# Side-chain substitutions in an antibody against proteic killer suppression protein

The site on this alphaproteobacterial proteic killer suppression protein posed a mixed chemical problem. A strand offered backbone hydrogen bonds, neighboring helices presented nonpolar side chains, and several acidic residues lay close by. One antibody Fv had to accommodate them all.

Target sequence: MEISFGDARLCAVFNSFRLLCNSYGRDVAHSIIIRMGVLAAAPSLVTVPRKPPISLKAEEGTYSVTLARARRLRFQPWEKGNSASIELEKITAIEIIGVEA

Starting Fv: VH: EVQLVESGGGLVQPGGSLRLSCAASGFTFRRYLMNWVRQAPGKGLEWVGEIRSRTRSYTTHYAESVKGRFTISRDDSKNSLYLQMNSLKTEDTAVYYCARKRYKRKGGRIKIEFDAPWGQGTTVTVSS VL: DIVMTQTPLSLSVTPGQPASISCKSSQSLDEFSSLRPLNWVLQKPGQSPQRLIYEISKRYSGVPDRFSGSGSGTDFTLKISRVEAEDVGVYYCMQIFGPLTFGQGTKLEIK

A model of the two together, with the target as the first chain:
């Protein structure tokens, strides 16, 4: 999928393993890199696993996947859809919102 | 081909108002942060302000020189960026340009995708 | 805000000779250097600005290879290996990480 950032600072942090470690710790930083790779490789959101260890979740028009230390990587689609299954297959571009507890 | 076409400039008296437009084509406008830049006659380039995308709630930031007087807006359905200029001063006399920016993952790396075509711009003249 | 400072502000060069323009940022860009947030713009006399260099060192399409950019941290440089008459104009550096900020410009003239 196409991945973008709406914030310069979040973009810079995600582009540097050192800054990811400083912001979130090494374990979470490493898991962010892995999940970013999964999201980048997926053709659409429908191919992102809903089962552990990735556990894609939907919450009010945003989505998240599991990180280390019970954290989650949250993102949102650029396109709006009318059906959950159709929306996932149609979601080919996302924007990273941030990291949650 | 990325195109950004500025319009709406003209002659206005100090204290007046003017609305500039920037028509975008050749890219997915709604996904980009948009910027206004200006150049006064015989002077350097100056940033005016920025509007973020829908995913950042269209938040805006302005240069101190225009804060409180200028308002940036956008209409993603019309691929258009706007600059509402109120309480105009003679120092607002300039050619105005728009530019696009996006923070995007490309080739396994995150990059700043920035483009200012520097077309003709649109000229604002504030004169008594 | 990040202030960009160019030196020199004016440069007079004999055709065929090299030219060098310095651009310094008020804050280190090292935390963001992987994003390469520094561009160069040329404004020829009587014209709109035109794109020259992006990502510190990459030339836009149609820009001659005699133009080269380099730098890191706070210090950035634009070099012209052999100045030609068509290179006359004002050169601006620009940082694009956050709110755009520009150097004051360097006027290049032919002797």
């Amino acid at each position: 999928m196409e991945i973008s950032f709406g914030d310069a600072r979040l973009c810079a942090v995600f582009n540097s393993f050192r800054l990811l470690c400083n912001s979130y710790g090494r374990d979470v930083a490493h898991s962010i890199i892995i999940r970013m790779g999964v999201l980048a490789a997926a053709p659409s959101l429908v191919t992102v696993p809903r089962k552990p260890p990735i556990s894609l979740k939907a919450e009010e028009g945003t989505y998240s996947v599991t990180l280390a230390r019970a954290r989650r990587l949250r993102f949102q689609p650029w396109e709006k859809g009318n059906s959950a299954s159709i929306e996932l297959e149609k979601i080919t571009a996302i924007e990273i919102i941030g990291v949650e507890a | 081909e990325v195109q950004l076409v500025e319009s709406g400039g003209g002659l206005v008296q100090p204290g007046g108002s003017l609305r500039l437009s920037c028509a975008a084509s050749g890219f997915t406008f709604r996904r980009y942060l948009m910027n206004w830049v200006r150049q006064a006659p015989g002077k350097g380039l100056e940033w005016v302000g920025e509007i973020r995308s829908r995913t950042r709630s269209y938040t805006t930031h302005y240069a101190e020189s225009v804060k409180g007087r200028f308002t940036i807006s956008r209409d993603d359905s019309k691929n258009s960026l706007y600059l509402q200029m109120n309480s105009l001063k003679t120092e607002d006399t300039a050619v105005y340009y728009c530019a696009r920016k996006r923070y995007k993952r490309k080739g396994g790396r995150i990059k700043i995708e920035f483009d200012a075509p520097w077309g003709q711009g649109t000229t604002v003249t504030v004169s008594s | 805000d990040i202030v960009m400072t160019q030196t020199p502000l004016s440069l007079s060069v004999t055709p065929g000779q090299p030219a060098s323009i310095s651009c310094k940022s008020s804050q280190s860009l090292d935390e963001f250097s992987s994003l390469r947030p520094l561009n160069w713009v040329l404004q020829k006399p009587g014209q709109s600005p035109q794109r020259l260099i992006y990502e510190i060192s990459k030339r836009y399409s149609g820009v001659p290879d005699r133009f080269s950019g380099s730098g890191s941290g706070t210090d950035f440089t634009l070099k012209i290996s052999r100045v030609e008459a068509e290179d006359v104009g004002v050169y601006y550096c620009m940082q694009i990480f956050g709110p755009l900020t520009f150097g004051q410009g360097t006027k290049l003239e032919i002797k």

All structures and binding changes were predicted by computer, and none was measured experimentally. Numbering runs sequentially along each chain. Each variant was made from and compared with the reference, the best design up to that point.

## 1. Heavy-chain Arg56Glu

Judged against the reference, the Arg56Glu variant's predicted hold on the target was far looser. The CDR-H2 arginine had rested against target Gly6, whereas the variant could not be placed reliably. A carboxylate may have been repelled by nearby target Asp7 and Glu95. Arginine stayed.

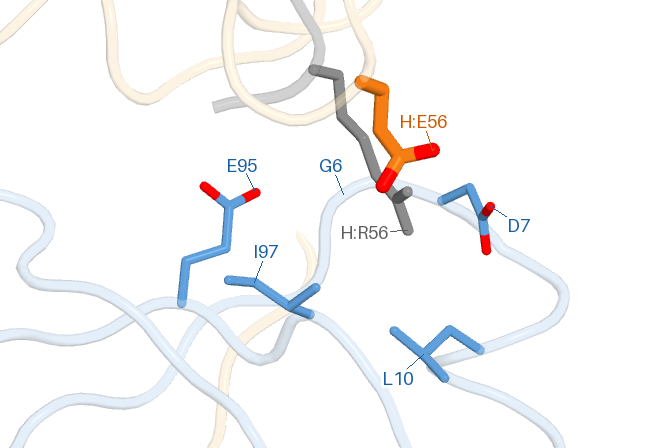
Heavy-chain Arg56Glu, with the old side chain gray, the new one orange, and target Gly6, Asp7 and Glu95 blue. Dashes in these pictures mark polar contacts in a single prediction; a bond that most other predictions lack is treated as absent in the text.

## 2. Heavy-chain Arg56Asn/Tyr103Trp and light-chain Ser34Gln

As a result of these three substitutions, predicted affinity decreased sharply. Heavy-chain Arg56 had contacted target Gly6, heavy-chain Tyr103 had lain against target Phe5, Asp7, Ala8 and Cys11, and light-chain Ser34 had hydrogen-bonded to target Asn15. No dependable structure emerged, and the loss could not be assigned to one substitution. All were dropped.

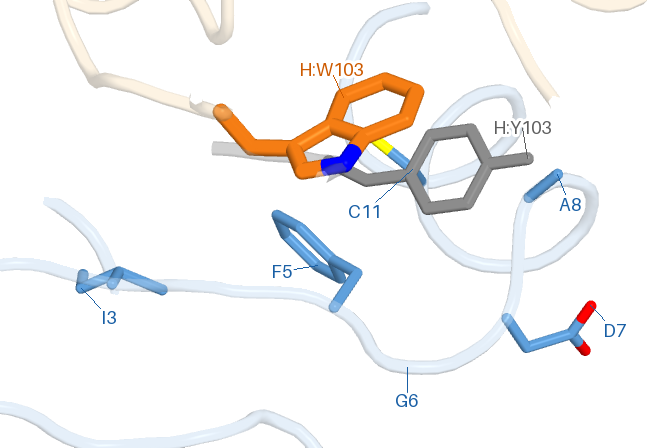
Heavy-chain Tyr103Trp with target Phe5, Asp7, Ala8 and Cys11.

## 3. Heavy-chain Arg54Gln

The Arg54Gln variant was predicted to bind about as tightly as the reference, which was retained. Glutamine gave up arginine's hydrogen bond to the target Trp78 backbone and found no lasting partner. Neighboring heavy-chain Thr55 also lost its backbone hydrogen bond to target Gln76, suggesting that neither bond was essential.

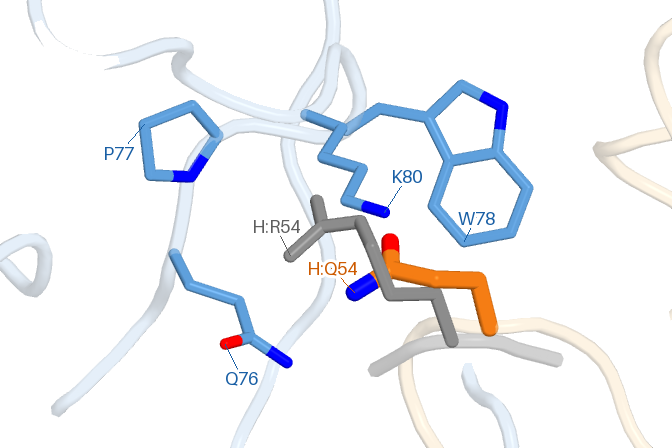
Heavy-chain Arg54Gln with target Gln76, Trp78 and Lys80.

## 4. Heavy-chain Arg30Ile

For Arg30Ile, expected binding was on par with the reference's. In CDR-H1, a salt bridge to target Glu79 gave way to a glancing contact with target Trp78. Surface ion pairs often contribute little because water competes for both charges, which may have applied here. The reference stood.

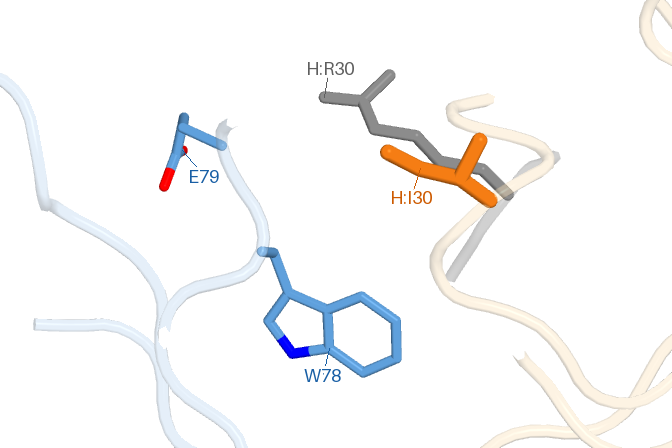
Heavy-chain Arg30Ile with target Trp78 and Glu79.

## 5. Light-chain Phe97Asp

With Phe97Asp, much of the predicted affinity was lost. The CDR-L3 ring had covered Ala8 and Ala12 on a target helix, and the variant had no reliable bound arrangement. Alanine methyl groups cannot replace the water around a carboxylate, so aspartate was probably a poor match. Phenylalanine stayed.

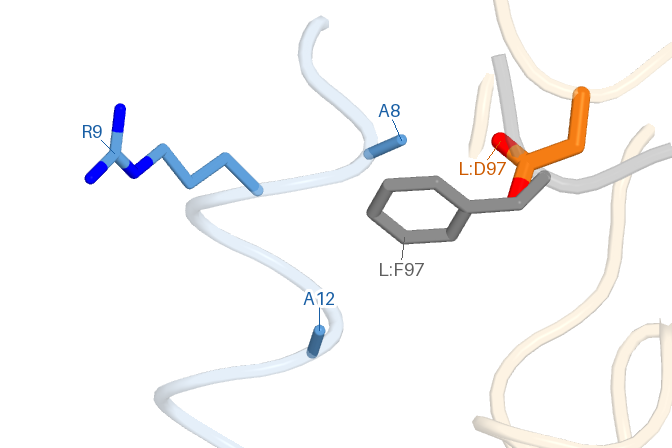
Light-chain Phe97Asp with target Ala8, Arg9 and Ala12.

## 6. Heavy-chain Arg105Tyr

Compared with the reference, the Arg105Tyr variant had a firmer modelled hold. This CDR-H3 position kept its backbone hydrogen bond to target Ile3 and its packing on Ile3 and Ala40, while the ring also reached target Met36. An aromatic side chain apparently suited this nonpolar patch, even though heavy-chain Lys104 lost its salt bridge to target Glu2. The variant became the reference.

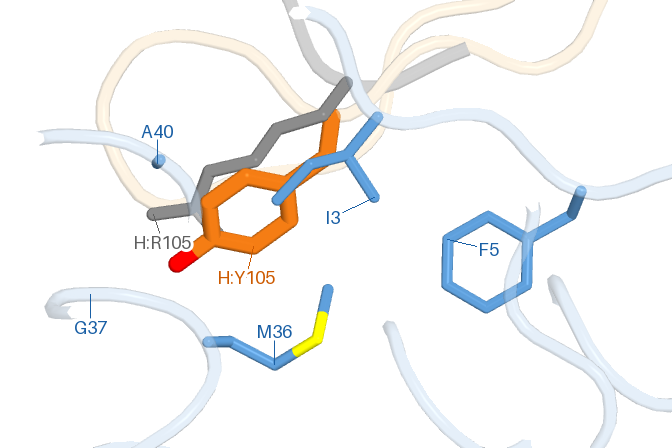
Heavy-chain Arg105Tyr with target Ile3, Met36 and Ala40.

## 7. Heavy-chain Arg52Trp

As a result of Arg52Trp, computed affinity decreased. Arginine had grazed target Gly6 and Asp7, while tryptophan grazed only Gly6. Packing against target Glu95 shifted from heavy-chain Thr55 to Arg56, hinting that the bulky ring disturbed CDR-H2. It was not kept.

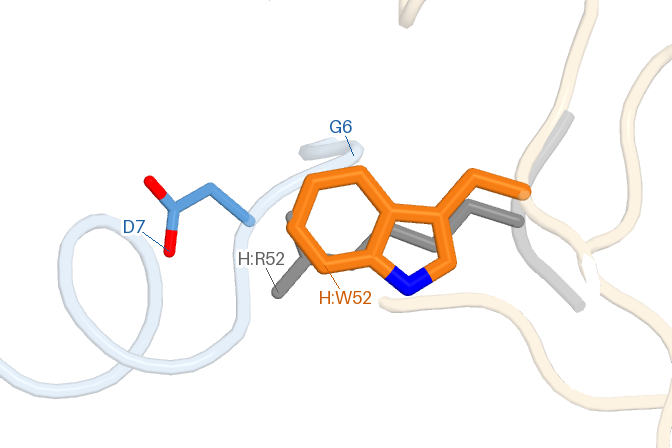
Heavy-chain Arg52Trp with target Gly6 and Asp7.

## 8. Heavy-chain Tyr103Met

The Tyr103Met variant was predicted to bind less tightly than the reference. Methionine preserved the backbone hydrogen bond to target Phe5 and the packing on Phe5, Ala8 and Cys11, and it added Gly6 and Asp7. The contacts therefore did not explain the decline, although a rigid ring may fit better than a flexible chain. Tyrosine stayed.

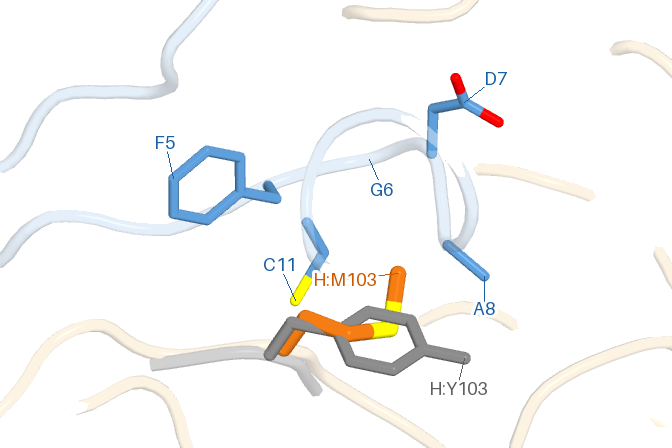
Heavy-chain Tyr103Met with target Phe5, Gly6, Asp7, Ala8 and Cys11.

## 9. Heavy-chain Tyr103Leu

For Tyr103Leu, expected binding was far weaker than the reference's. Tyrosine had fitted against target Phe5, Ala8 and Cys11, but the leucine variant gave no trustworthy complex and was dropped. Together with the methionine result, this suggested that hydrophobicity could not substitute for tyrosine's shape.

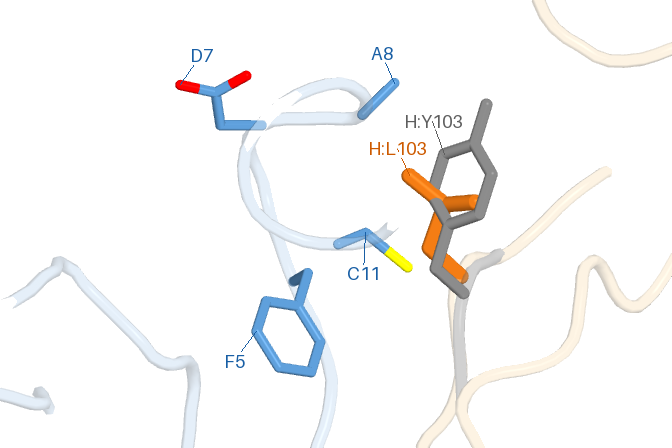
Heavy-chain Tyr103Leu with target Phe5, Ala8 and Cys11.

## 10. Heavy-chain Arg54Glu

With Arg54Glu, predicted affinity was neither appreciably gained nor lost. Glutamate removed a positive charge close to target Lys80, but it only brushed that lysine and surrendered the hydrogen bond to the target Trp78 backbone. Since glutamine had also been tolerated, this side chain seemed to contribute little overall. The reference was unchanged.

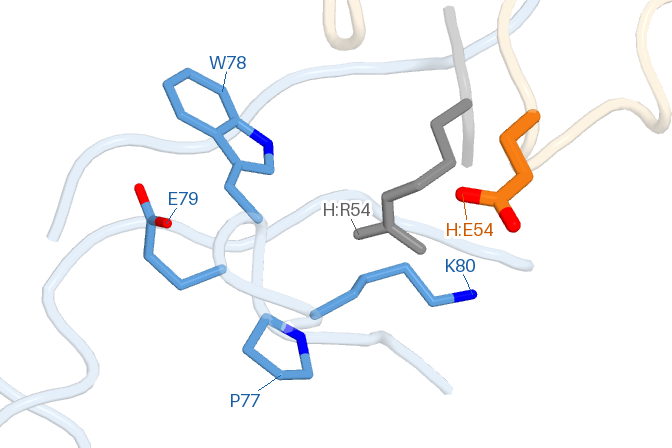
Heavy-chain Arg54Glu with target Trp78, Glu79 and Lys80.

## 11. Heavy-chain Lys104His

Judged against the reference, the Lys104His variant's modelled hold was looser. Lysine had only skimmed target Ile3 and Ser4, whereas histidine settled against Ser4. That closer contact offered no clear reason for the loss. Histidine was not carried forward.

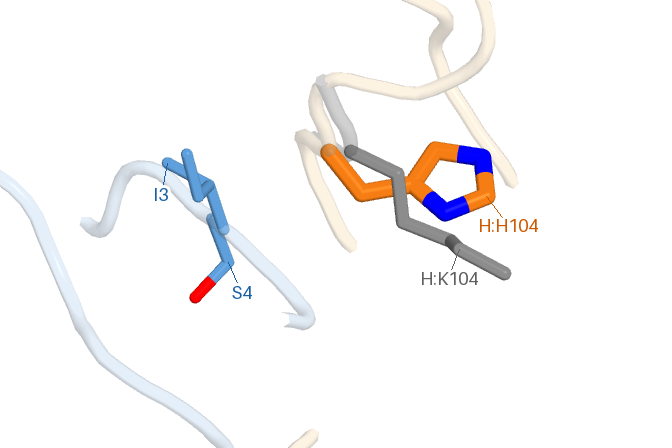
Heavy-chain Lys104His with target Ile3 and Ser4.

## 12. Light-chain Leu35Ile

As a result of Leu35Ile, predicted affinity increased. The CDR-L1 leucine had touched target Cys11 and Asn15, while isoleucine retained only Asn15. Branching nearer the backbone may have steadied the loop, but the contacts themselves did not account for the gain. This variant became the reference.

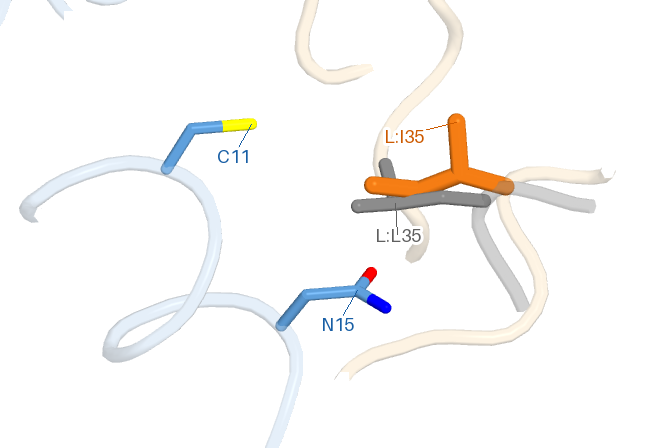
Light-chain Leu35Ile with target Cys11 and Asn15.

## 13. Heavy-chain Lys104Leu

The Lys104Leu variant was computed to bind more tightly than the reference. Lysine now lay against target Glu2 without a salt bridge, and leucine spanned both Glu2 and Ser4. Because histidine had also reached Ser4, the benefit probably depended on leucine's aliphatic character or shape. Leucine was carried forward.

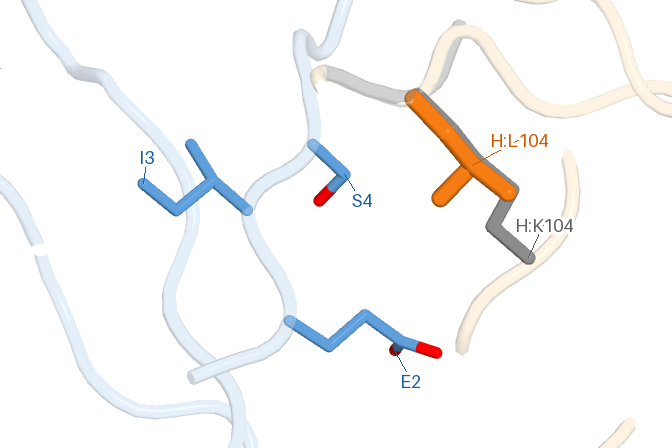
Heavy-chain Lys104Leu with target Glu2, Ile3 and Ser4.

## 14. Heavy-chain Arg102Asn/Tyr105Phe and light-chain Phe97Ile

For this combination, expected binding was much weaker than the reference's. Heavy-chain Asn102 lacked arginine's salt bridge to target Glu2, heavy-chain Phe105 lacked tyrosine's contact with target Phe5, and light-chain Ile97 reached target Ala8 but not Ala12. This variant alone could not separate those losses, and it was set aside.

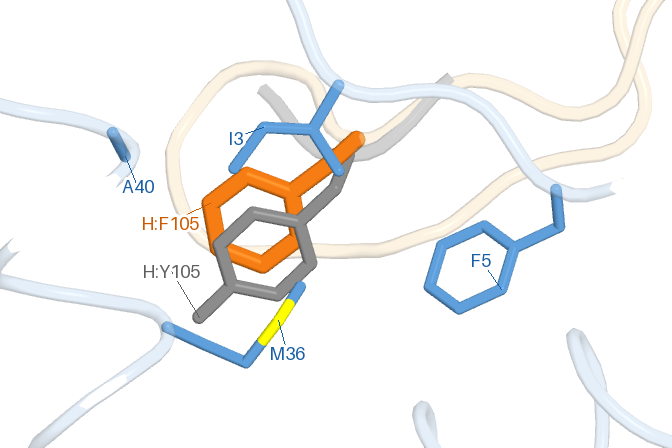
Heavy-chain Tyr105Phe with target Ile3, Phe5, Met36 and Ala40.

## 15. Heavy-chain Leu33Trp

With Leu33Trp, a great deal of predicted affinity was lost. Tryptophan pressed against target Gly6, which the CDR-H1 leucine had scarcely reached. Other contacts shifted: heavy-chain Arg56 exchanged a salt bridge to target Asp7 for a hydrogen bond to the Gly6 backbone, and heavy-chain Tyr103 and Leu104 lost their packing on target Asp7 and Ser4, respectively. Crowding was a plausible cause, and the reference stood.

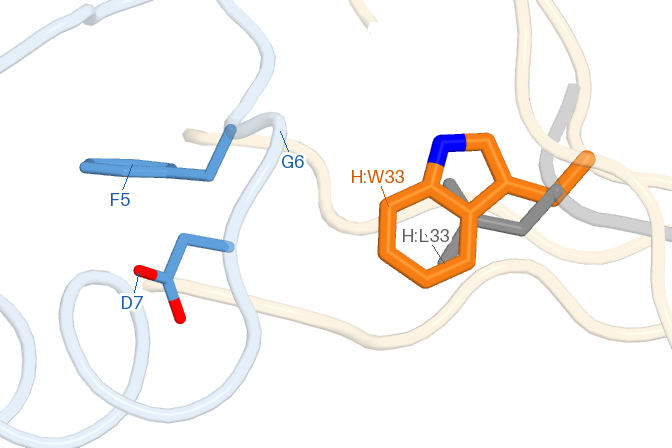
Heavy-chain Leu33Trp with target Phe5, Gly6 and Asp7.

## 16. Heavy-chain Tyr105Phe

Against the reference, the Tyr105Phe variant's predicted hold was neither noticeably firmer nor looser. Phenylalanine lost contact with target Phe5 but kept the backbone bond to Ile3 and the packing on Ile3, Met36 and Ala40. The hydroxyl thus seemed dispensable, pointing to one or both of the other substitutions in variant 14 as the source of that decline. Tyrosine stayed.

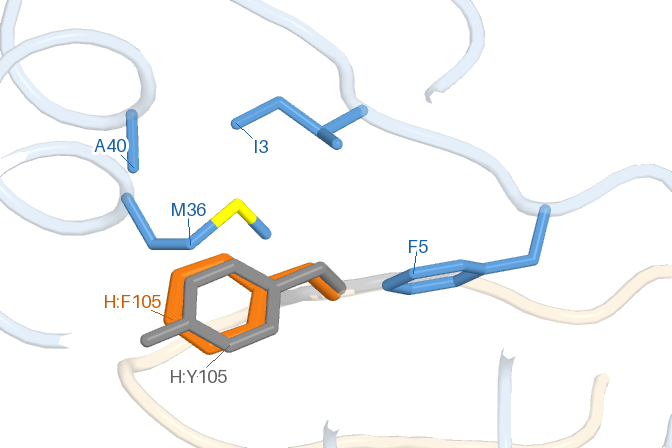
Heavy-chain Tyr105Phe with target Ile3, Phe5, Met36 and Ala40.

## 17. Heavy-chain Leu33Trp/Leu104Ile/Ile110Ala

As a result of Leu33Trp/Leu104Ile/Ile110Ala, predicted affinity increased, and all three were kept. Heavy-chain Trp33 lightly touched target Gly6 and Asp7, while Ile104 traded packing on target Glu2 and Ser4 for glancing contacts. Heavy-chain Ala110 still met target Phe5, Cys11 and Asn15 and gained a backbone hydrogen bond to Asn15.

Tryptophan had been strongly unfavorable alone, so its effect appeared to depend on its companions. The smaller alanine may have given the loops room to adjust, but no single substitution could be credited.

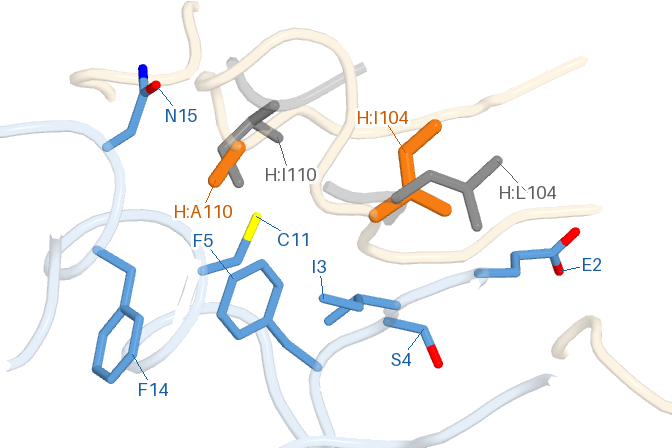
Heavy-chain Leu104Ile/Ile110Ala with target Glu2, Ser4, Phe5, Cys11 and Asn15.

## The resulting design and what the target favored

Variant 17 was the best overall, with far stronger predicted binding than the start. It carried heavy-chain Leu33Trp/Lys104Ile/Arg105Tyr/Ile110Ala and light-chain Leu35Ile.

Final Fv: VH: EVQLVESGGGLVQPGGSLRLSCAASGFTFRRYWMNWVRQAPGKGLEWVGEIRSRTRSYTTHYAESVKGRFTISRDDSKNSLYLQMNSLKTEDTAVYYCARKRYIYKGGRAKIEFDAPWGQGTTVTVSS VL: DIVMTQTPLSLSVTPGQPASISCKSSQSLDEFSSIRPLNWVLQKPGQSPQRLIYEISKRYSGVPDRFSGSGSGTDFTLKISRVEAEDVGVYYCMQIFGPLTFGQGTKLEIK

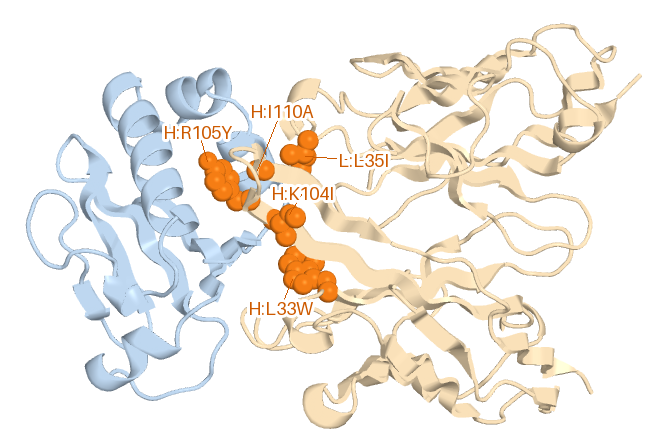
The final complex, with the target pale blue, the binder pale orange, and side chains that differ from the start as orange spheres.

The predictions favored a CDR-H3 whose backbone paired with target Ile3 and Phe5, with tyrosine at heavy-chain 103, an aliphatic residue at 104, and tyrosine or phenylalanine at 105 facing target Met36. Along the target helix, they favored light-chain Phe97 and Ile35. Heavy-chain Arg56 was worth keeping near the target's acidic residues, as perhaps was Arg102, which was never changed alone. Heavy-chain positions 30 and 54 tolerated the replacements tried.

The predictions disfavored acidic residues at heavy-chain 56 and light-chain 97 and, in the heavy chain, methionine or leucine at 103, histidine at 104 and tryptophan at 52. They accepted heavy-chain Trp33 only in the company of Ile104 and Ala110.